Binder design notes: a two-helix minibinder against a bacterial protein-tyrosine-phosphatase

The most distinctive residue of this site is a tryptophan, held in a loop of the target beside a lysine-bearing loop and close to a helix rich in methionine. The target is a bacterial protein-tyrosine-phosphatase, an enzyme that removes phosphate from tyrosine residues. The binder is a 79-residue minibinder that meets it with two helices. Both the structures and the binding outcomes below were computed from models of the two proteins together; none were measured.

Target sequence: MKSFLFVCLGNICRSPTAEAVFKFQAKQAGYDFKVSSAGTGAWHEGEPPDERSIKAGMKRGYDFQGQISRKISQKDFLEYDYILAMDKSNYQDLIMMCPEYLVPKISLFLNFSTGSRLDEVPDPYYGGKDGFNDVLDLIEQASEGLILSLN
Starting binder sequence: DLERLLESLERDLEKLTERSARNIAELKERLRESSDPRERRRLIRMMKNEVRSYREMAIEMVEVYIKEGEEILEAEAAR

Backbone model:
Amino acid sequence: MKSFLFVCLGNICRSPTAEAVFKFQAKQAGYDFKVSSAGTGAWHEGEPPDERSIKAGMKRGYDFQGQISRKISQKDFLEYDYILAMDKSNYQDLIMMCPEYLVPKISLFLNFSTGSRLDEVPDPYYGGKDGFNDVLDLIEQASEGLILSLN
Amino acid sequence: DLERLLESLERDLEKLTERSARNIAELKERLRESSDPRERRRLIRMMKNEVRSYREMAIEMVEVYIKEGEEILEAEAAR
């Protein structure tokens, strides 16, 4: 059984959305994967996902139930087969925390997108309302591409 | 081999330490610039969390490398 960890800074906007979207799409494709998310920072530890991310995702049928922000741990680098960074800053943070021999598990999430010109999921936290839908579109594309790459 | 594994541990601990030092330096700069007591208390709390997180990750990383080293020794003994 394959396992996937989505990682952003705060684990309240981008990575919880990626977790919810990928979990849904994987089930639709007939997969039962271990899926979670975490943050490189501890700023929002213990908080649920950002309400704006939840609202945008729920309109498309995604489930955020039970998600609580957490900081990535060394155990995560061992337990997950795929560690997917939302942006290059997240990627660099992960490289600095990860045992060198486990680094090959880490990649940029948007590298799996087949149609996107962007290689990073922008942080919508300080942006306007449209930013959350734009992030969701990017996440859906990359998630679809990731699922296709598995077979 | 064990020698290369230990060199990797040394490099990884240096990276982890560098990241934590950078994060603390950024929080110290923000604290220097802030006069709001609530923001100052929040920044101090974040610094404490960063130190705690660093200690936990460093200990866990050493444990990961110890387990990997034990597996190498077992594999070498089986040959």

The tryptophan is Trp43 of the target, and in the starting model Arg42 and Met46 of binder helix 2 packed on it. Helix 2 also ran past the target's Lys71, Gln74, Leu78 and Tyr101. Helix 1 covered Asp93, Met96, Met97, Pro99 and Glu100. The starting design was the first baseline, and each round changed the baseline of the moment.

Round 1. The swaps were Ile59Ala/Lys67Ala, both on helix 2. The pair scored about level with the baseline in the predictions, so the baseline stayed. Neither original side chain had a steady contact with the target, and neither alanine made one. Trimming side chains that don't touch the target probably cost little for that reason.

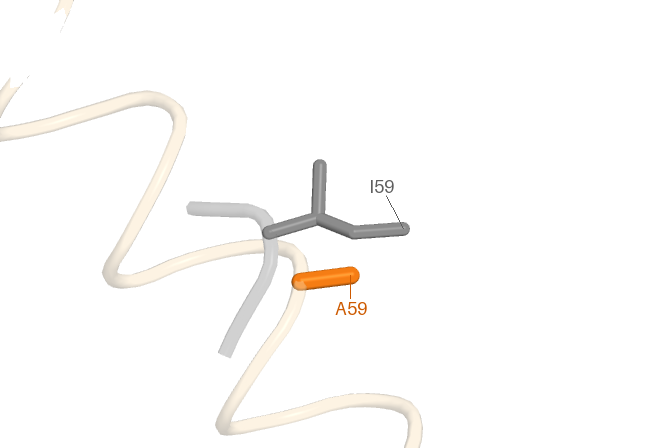
Close-up of Ile59Ala on the binder, with the old side chain in gray and the new one in orange; no target residue, which would be blue, is close enough to be drawn. Dashes in these pictures mark polar contacts in a single prediction; the discussion ignores those that don't recur across predictions.

Round 2. Arg22Glu on helix 1 was paired with Tyr65Met on helix 2. Computed binding went down sharply, and the baseline was kept. Arg22 had only grazed the target's Met96, while Tyr65 had packed on Pro99 and Tyr101. The model found no reliable placement for the variant, so its new contacts can't be read. One likely factor is that methionine lacks the aromatic ring that had rested against Pro99 and Tyr101, though the swaps were not separated.

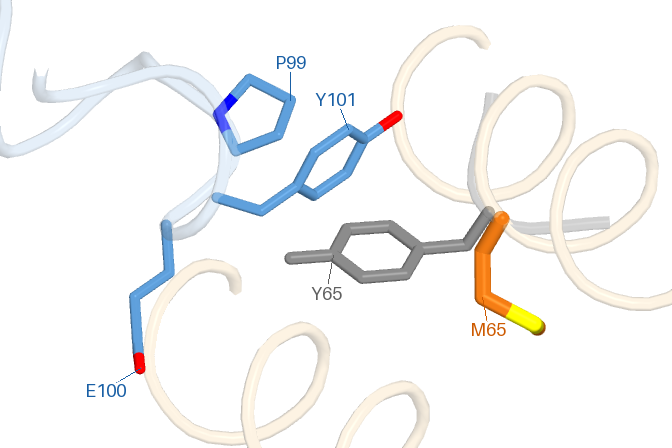
Close-up of Tyr65Met, laid onto the earlier design's pose, with Pro99, Glu100 and Tyr101 of the target.

Round 3. Here Arg11Glu and Arg30Asp, both on helix 1, went in together. The variant scored far below the baseline in the computed ranking and was dropped. Arg11 had formed a salt bridge with the target's Glu100, and Glu11 held no steady contact. Arg30 had lightly touched Trp43, and Asp30 lost even that. Placing a negative side chain opposite Glu100 probably replaced attraction with repulsion.

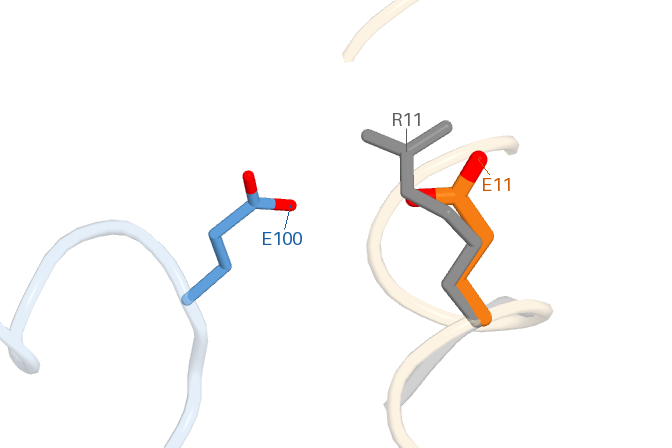
Close-up of Arg11Glu, with Glu100 of the target.

Round 4. The swaps were Arg19Phe on helix 1 and Met57Gln on helix 2. The modelled interaction got stronger, and both swaps were carried into a new baseline. Arg19 had bridged to Asp93, hydrogen-bonded to the backbone of Thr40 and packed on Met96 and Met97, with the like charge of Lys71 nearby. Phe19 packed on Asp93 and both methionines. Met57 had packed on Gln74 and Met97, whereas Gln57 hydrogen-bonded to Gln74 and to the backbone of Ile72. A nonpolar ring plausibly suits the methionine pair, but the gain belongs to the two swaps jointly.

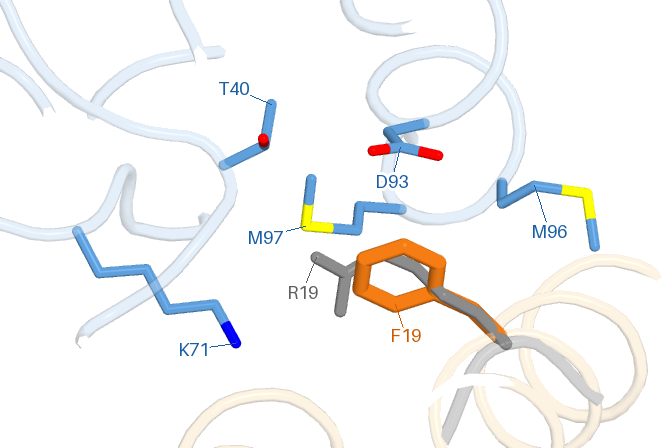
Close-up of Arg19Phe, with Thr40, Lys71, Asp93, Met96 and Met97 of the target.

Round 5. Val64Phe/Glu68Arg changed two positions on helix 2. Predicted binding was roughly unchanged, and the baseline stayed in place. Val64 had packed on Leu78 and Tyr101; Phe64 kept those contacts and added Pro99. Arg68 packed on Tyr101, as Glu68 had. Elsewhere, Lys15 gained a hydrogen bond to the backbone of Ile95, but Tyr65 lost its packing on Tyr101. The larger Phe64 may have gained contact at its neighbor's expense.

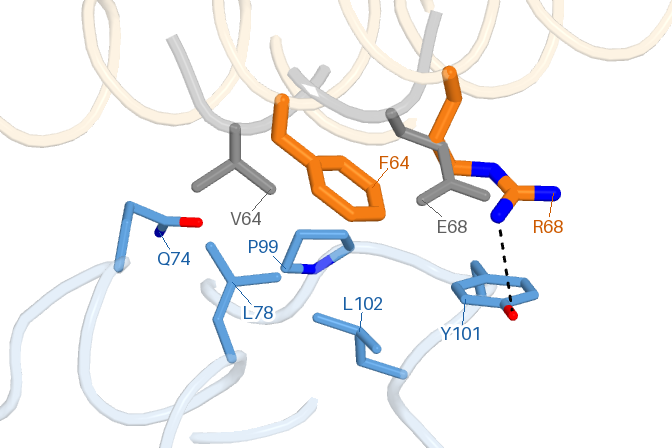
Close-up of Val64Phe/Glu68Arg, with Gln74, Leu78, Pro99, Tyr101 and Leu102 of the target.

Round 6. Ser8Ala on helix 1 was combined with Glu68Arg on helix 2. This variant scored above the baseline in the predictions, and both swaps were carried forward. Ser8 had hydrogen-bonded to Glu100 and packed on it, while Ala8 made only slight contact there. Arg68 again packed on Tyr101, as the glutamate had. These contacts don't explain the improvement: one side chain lost a bond and the other kept its neighbor. Nor can the gain be assigned to either swap.

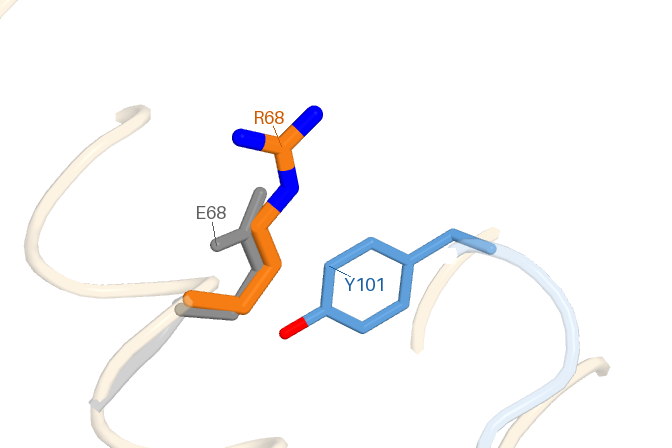
Close-up of Glu68Arg, with Tyr101 of the target.

Round 7. Four swaps came together: Lys15Ile/Arg30Ser on helix 1 and Gln57Val/Val64Leu on helix 2. The modelled interaction became much weaker, leaving the baseline as it was. Lys15 had packed on Met96, Arg30 had brushed Trp43, and Val64 had packed on Gln74 and Leu78. Gln57 had held its hydrogen bonds to Gln74 and the Ile72 backbone. No trustworthy pose emerged to show what replaced them. Valine's side chain can't form hydrogen bonds, which may be part of the loss, but four changes at once leave the cause open.

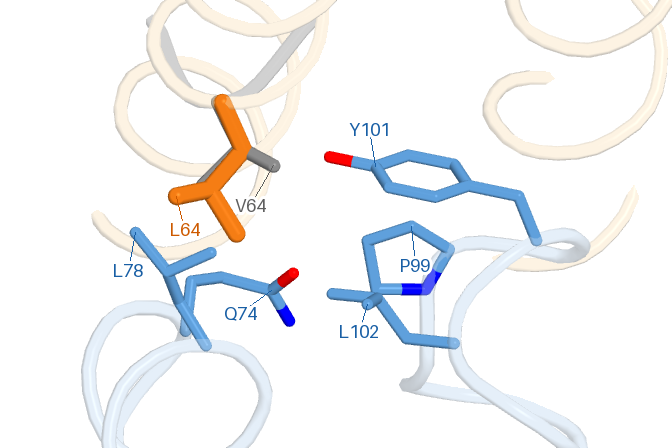
Close-up of Val64Leu, with Gln74, Leu78, Pro99, Tyr101 and Leu102 of the target.

Round 8. Asp12His on helix 1 joined Glu50Gln on helix 2. Computed binding fell a long way, and neither swap was kept. Asp12 had packed on Pro99 and Glu100 and hydrogen-bonded to the Glu100 backbone, despite the like charge of the Glu100 side chain. Glu50 had just reached Lys71. The variant's placement was too uncertain to reveal new contacts. Histidine is bulkier than aspartate and may not have fitted the same spot.

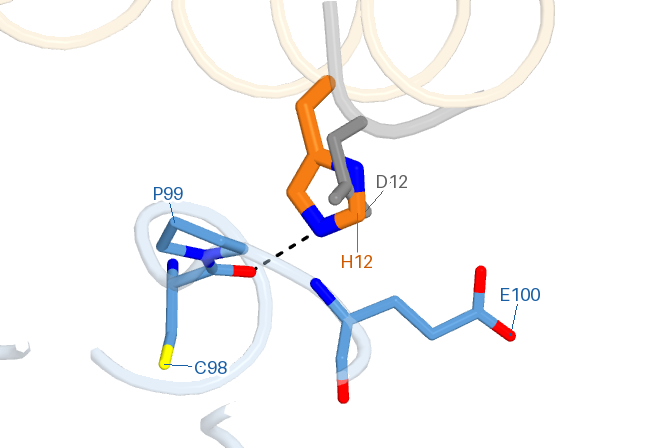
Close-up of Asp12His, with Cys98, Pro99 and Glu100 of the target.

Round 9. Asp12Asn/Arg22Ala altered two helix 1 positions. The pair scored below the baseline in the computed ranking, and the baseline held. Asn12 hydrogen-bonded to the backbones of Cys98 and Glu100 but lost the packing on Pro99 and Glu100. Arg22 had formed a salt bridge with Asp93, and Ala22 touched nothing steadily. Lys15 gained a salt bridge with Glu100 and Val64 gained packing on Pro99, while a backbone-to-backbone hydrogen bond between Leu16 and Met96 disappeared. Losing the charge opposite Asp93 probably contributed.

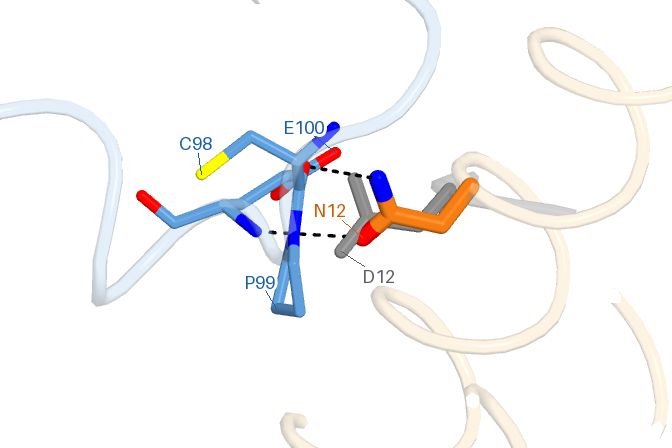
Close-up of Asp12Asn, with Cys98, Pro99 and Glu100 of the target.

Round 10. The swaps were Phe19Glu/Arg22Tyr on helix 1 and Glu60Lys/Arg68Glu on helix 2. Predicted binding dropped heavily, so the baseline was unchanged. Phe19 had packed on Asp93, Met96 and Met97, and Arg22 had bridged to Asp93. Glu60 had packed on Gln74 and hydrogen-bonded to its backbone, and Arg68 had packed on Tyr101. The model offered no dependable pose for the replacements. A glutamate at 19 would bring negative charge near Asp93, a plausible penalty among four entangled changes.

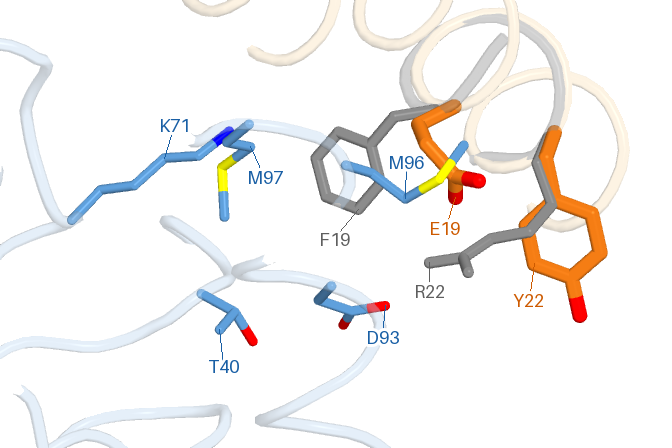
Close-up of Phe19Glu/Arg22Tyr, laid onto the earlier design's pose, with Thr40, Lys71, Asp93, Met96 and Met97 of the target.

Round 11. Asp12Lys/Leu16Phe/Phe19Ile on helix 1 came with Arg68Tyr on helix 2. The variant landed far below the baseline in the predictions and was set aside. Asp12 had held the Glu100 backbone, Leu16 had packed on Met97 and shared a backbone hydrogen bond with Met96, Phe19 had covered the methionines and Asp93, and Arg68 had packed on Tyr101. Without a credible pose, the new contacts are unknown. Phenylalanine is larger than leucine and may have crowded position 16, but no single swap can be blamed.

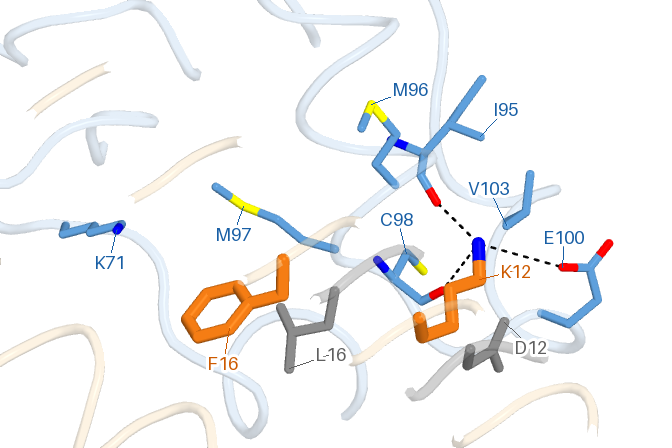
Close-up of Asp12Lys/Leu16Phe, with Lys71, Ile95, Met96, Met97, Cys98, Glu100 and Val103 of the target.

Round 12. Glu10Lys/Leu13Gln on helix 1 were combined with Asn49Leu/Glu70Arg on helix 2. Computed binding went up, and all four swaps entered the new baseline. None of the original side chains had a steady contact with the target. Among the replacements, only Leu49 came near, lightly touching Ala42. That small nonpolar meeting may have helped, but the contacts explain little of the gain, and the swaps were not tested apart.

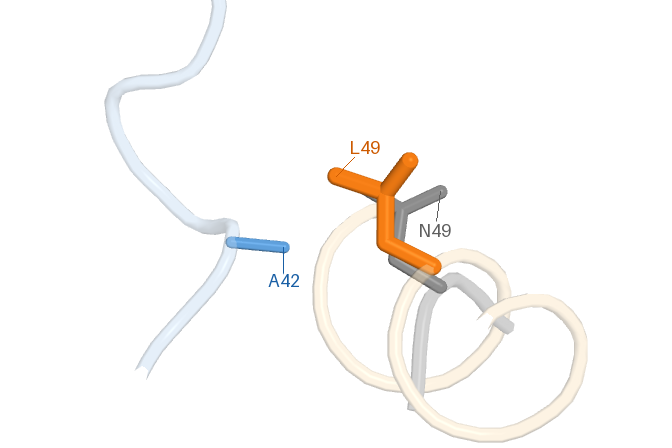
Close-up of Asn49Leu, with Ala42 of the target.

Round 13. Arg22Lys on helix 1 was paired with Glu50His on helix 2. The modelled interaction got weaker, and the baseline remained. In this baseline Arg22 formed a salt bridge with Asp93 and Glu50 formed one with Lys71. Lys22 made no steady contact, and His50 only skimmed Trp43 and Lys71. Lys15 gained a hydrogen bond to the Ile95 backbone. The loss of two charge pairings is a likely reason for the decline.

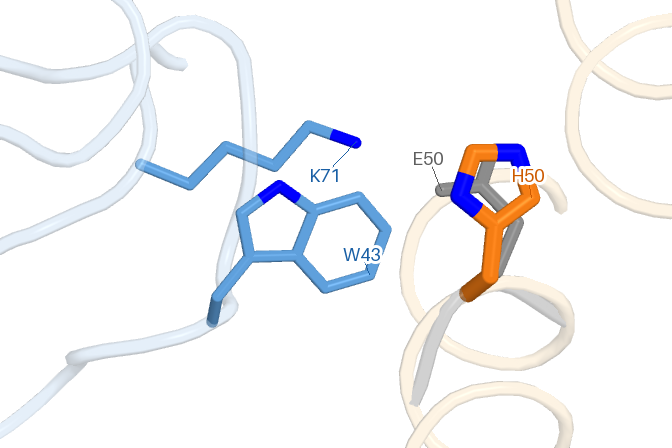
Close-up of Glu50His, with Trp43 and Lys71 of the target.

Round 14. Both swaps, Arg42Tyr/Glu60Asp, lay on helix 2. The variant scored nearly the same as the baseline in the predictions and did not replace it. Arg42 no longer had a steady contact in this baseline; Tyr42 packed on Trp43 and hydrogen-bonded to its backbone, and Arg30 packed there too. Asp60 still packed on Gln74 but lost the hydrogen bond to its backbone. Gains around Trp43 may have offset the loss from the shorter acid.

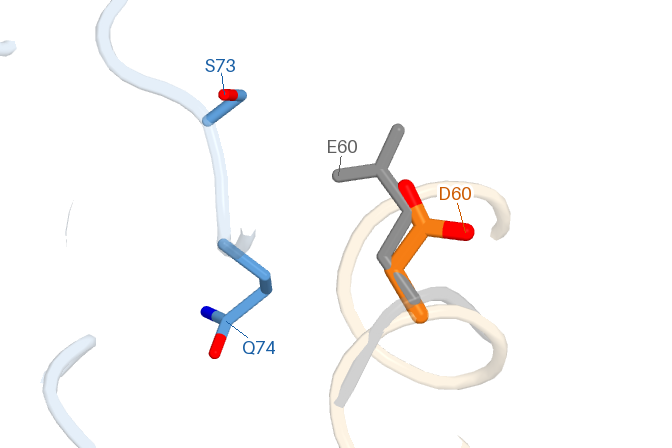
Close-up of Glu60Asp, with Ser73 and Gln74 of the target.

Round 15. Arg11Val/Leu16Met on helix 1 were joined by Arg42Ala/Ser53Ile on helix 2. Computed binding fell steeply, and the baseline stood. Val11 lost the salt bridge to Glu100, and Met16 traded packing on Met97 for slight touches on Gln74 and Met96. Position 42 had no steady contact before or after. Ile53 still packed on Lys71 but lost Ser53's hydrogen bond to it, and Glu50's salt bridge with Lys71 vanished as well. Lys15 did gain a salt bridge with Glu100. Overall, the lost polar and charged pairings probably mattered.

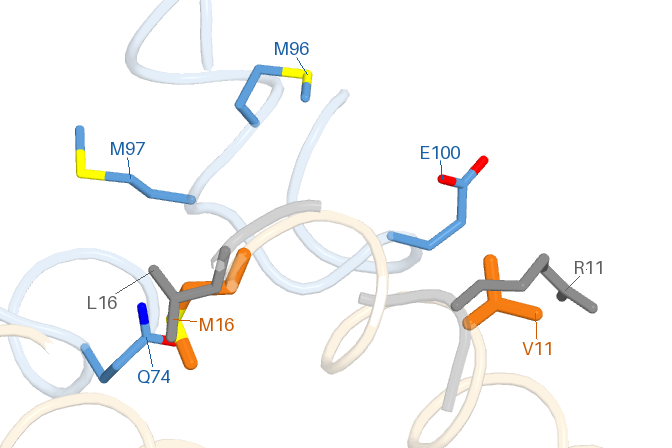
Close-up of Leu16Met/Arg11Val, with Gln74, Met96, Met97 and Glu100 of the target.

Round 16. Tyr65Val/Arg68Tyr changed two helix 2 positions. The pair scored below the baseline in the computed ranking, and neither swap was adopted. Val65 kept its packing on Pro99 but lost Tyr101, while Tyr68 packed on Tyr101 and Leu102. Asp12 lost its packing on Glu100, and Val64 lost Leu78 and Tyr101. Lys15 gained a hydrogen bond to the Ile95 backbone. Valine's smaller, non-aromatic side chain probably covered less of this patch.

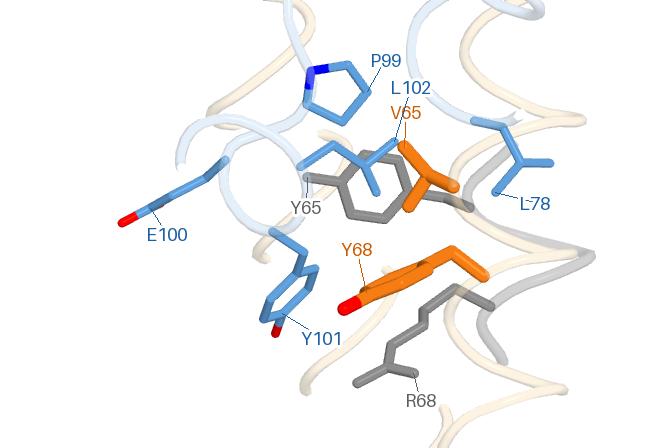
Close-up of Tyr65Val/Arg68Tyr, with Leu78, Pro99, Glu100, Tyr101 and Leu102 of the target.

The best design overall was the round 12 baseline, which carries Ser8Ala, Glu10Lys, Leu13Gln, Arg19Phe, Asn49Leu, Met57Gln, Glu68Arg and Glu70Arg. It was predicted to bind far better than the starting design, with a confidently modelled interface.

Best binder sequence: DLERLLEALKRDQEKLTEFSARNIAELKERLRESSDPRERRRLIRMMKLEVRSYREQAIEMVEVYIKRGREILEAEAAR

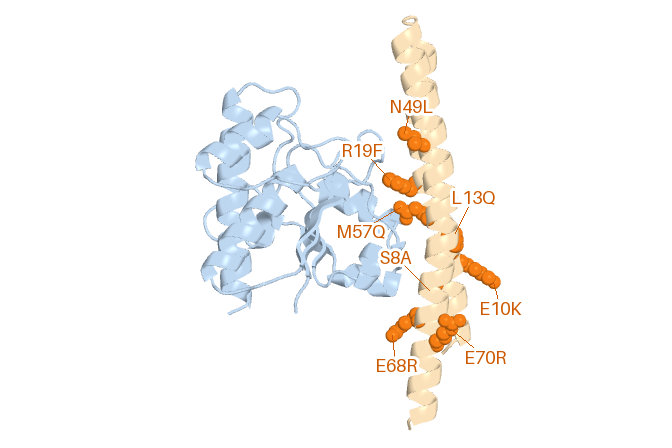
The whole final complex, with the target in pale blue, the binder in pale orange and the side chains that differ from the start as orange spheres.

What this target wants from a binder

On helix 1, the predictions favor arginine at 11 facing the target's Glu100 and arginine at 22 facing Asp93. Every replacement there lowered predicted binding, even lysine at 22, though always alongside other swaps. Aspartate at 12 is also favored, despite its like charge near Glu100, because it reaches that residue's backbone; asparagine, histidine and lysine all came with losses. Leucine at 16 and phenylalanine at 19 give the methionine pair nonpolar cover.

On helix 2, the predictions favor glutamate at 50 and serine at 53 for Lys71, and glutamine at 57 for Gln74 and the Ile72 backbone. Glutamate at 60 also serves Gln74, and aspartate was tolerated there when paired with tyrosine at 42. Tyrosine at 65 suits Pro99 and Tyr101, where methionine and valine both accompanied losses. Arginine at 68 keeps contact with Tyr101, and valine at 64 adds nonpolar packing nearby. Met46 covers Trp43 but was never varied.

The main things to avoid are negative charge facing Glu100 or Asp93 without a compensating bond, and the loss of the partners of Lys71. Positions away from the interface look freer, though their effects are harder to explain from contacts. Since most swaps were made in company, these are leanings, not isolated effects.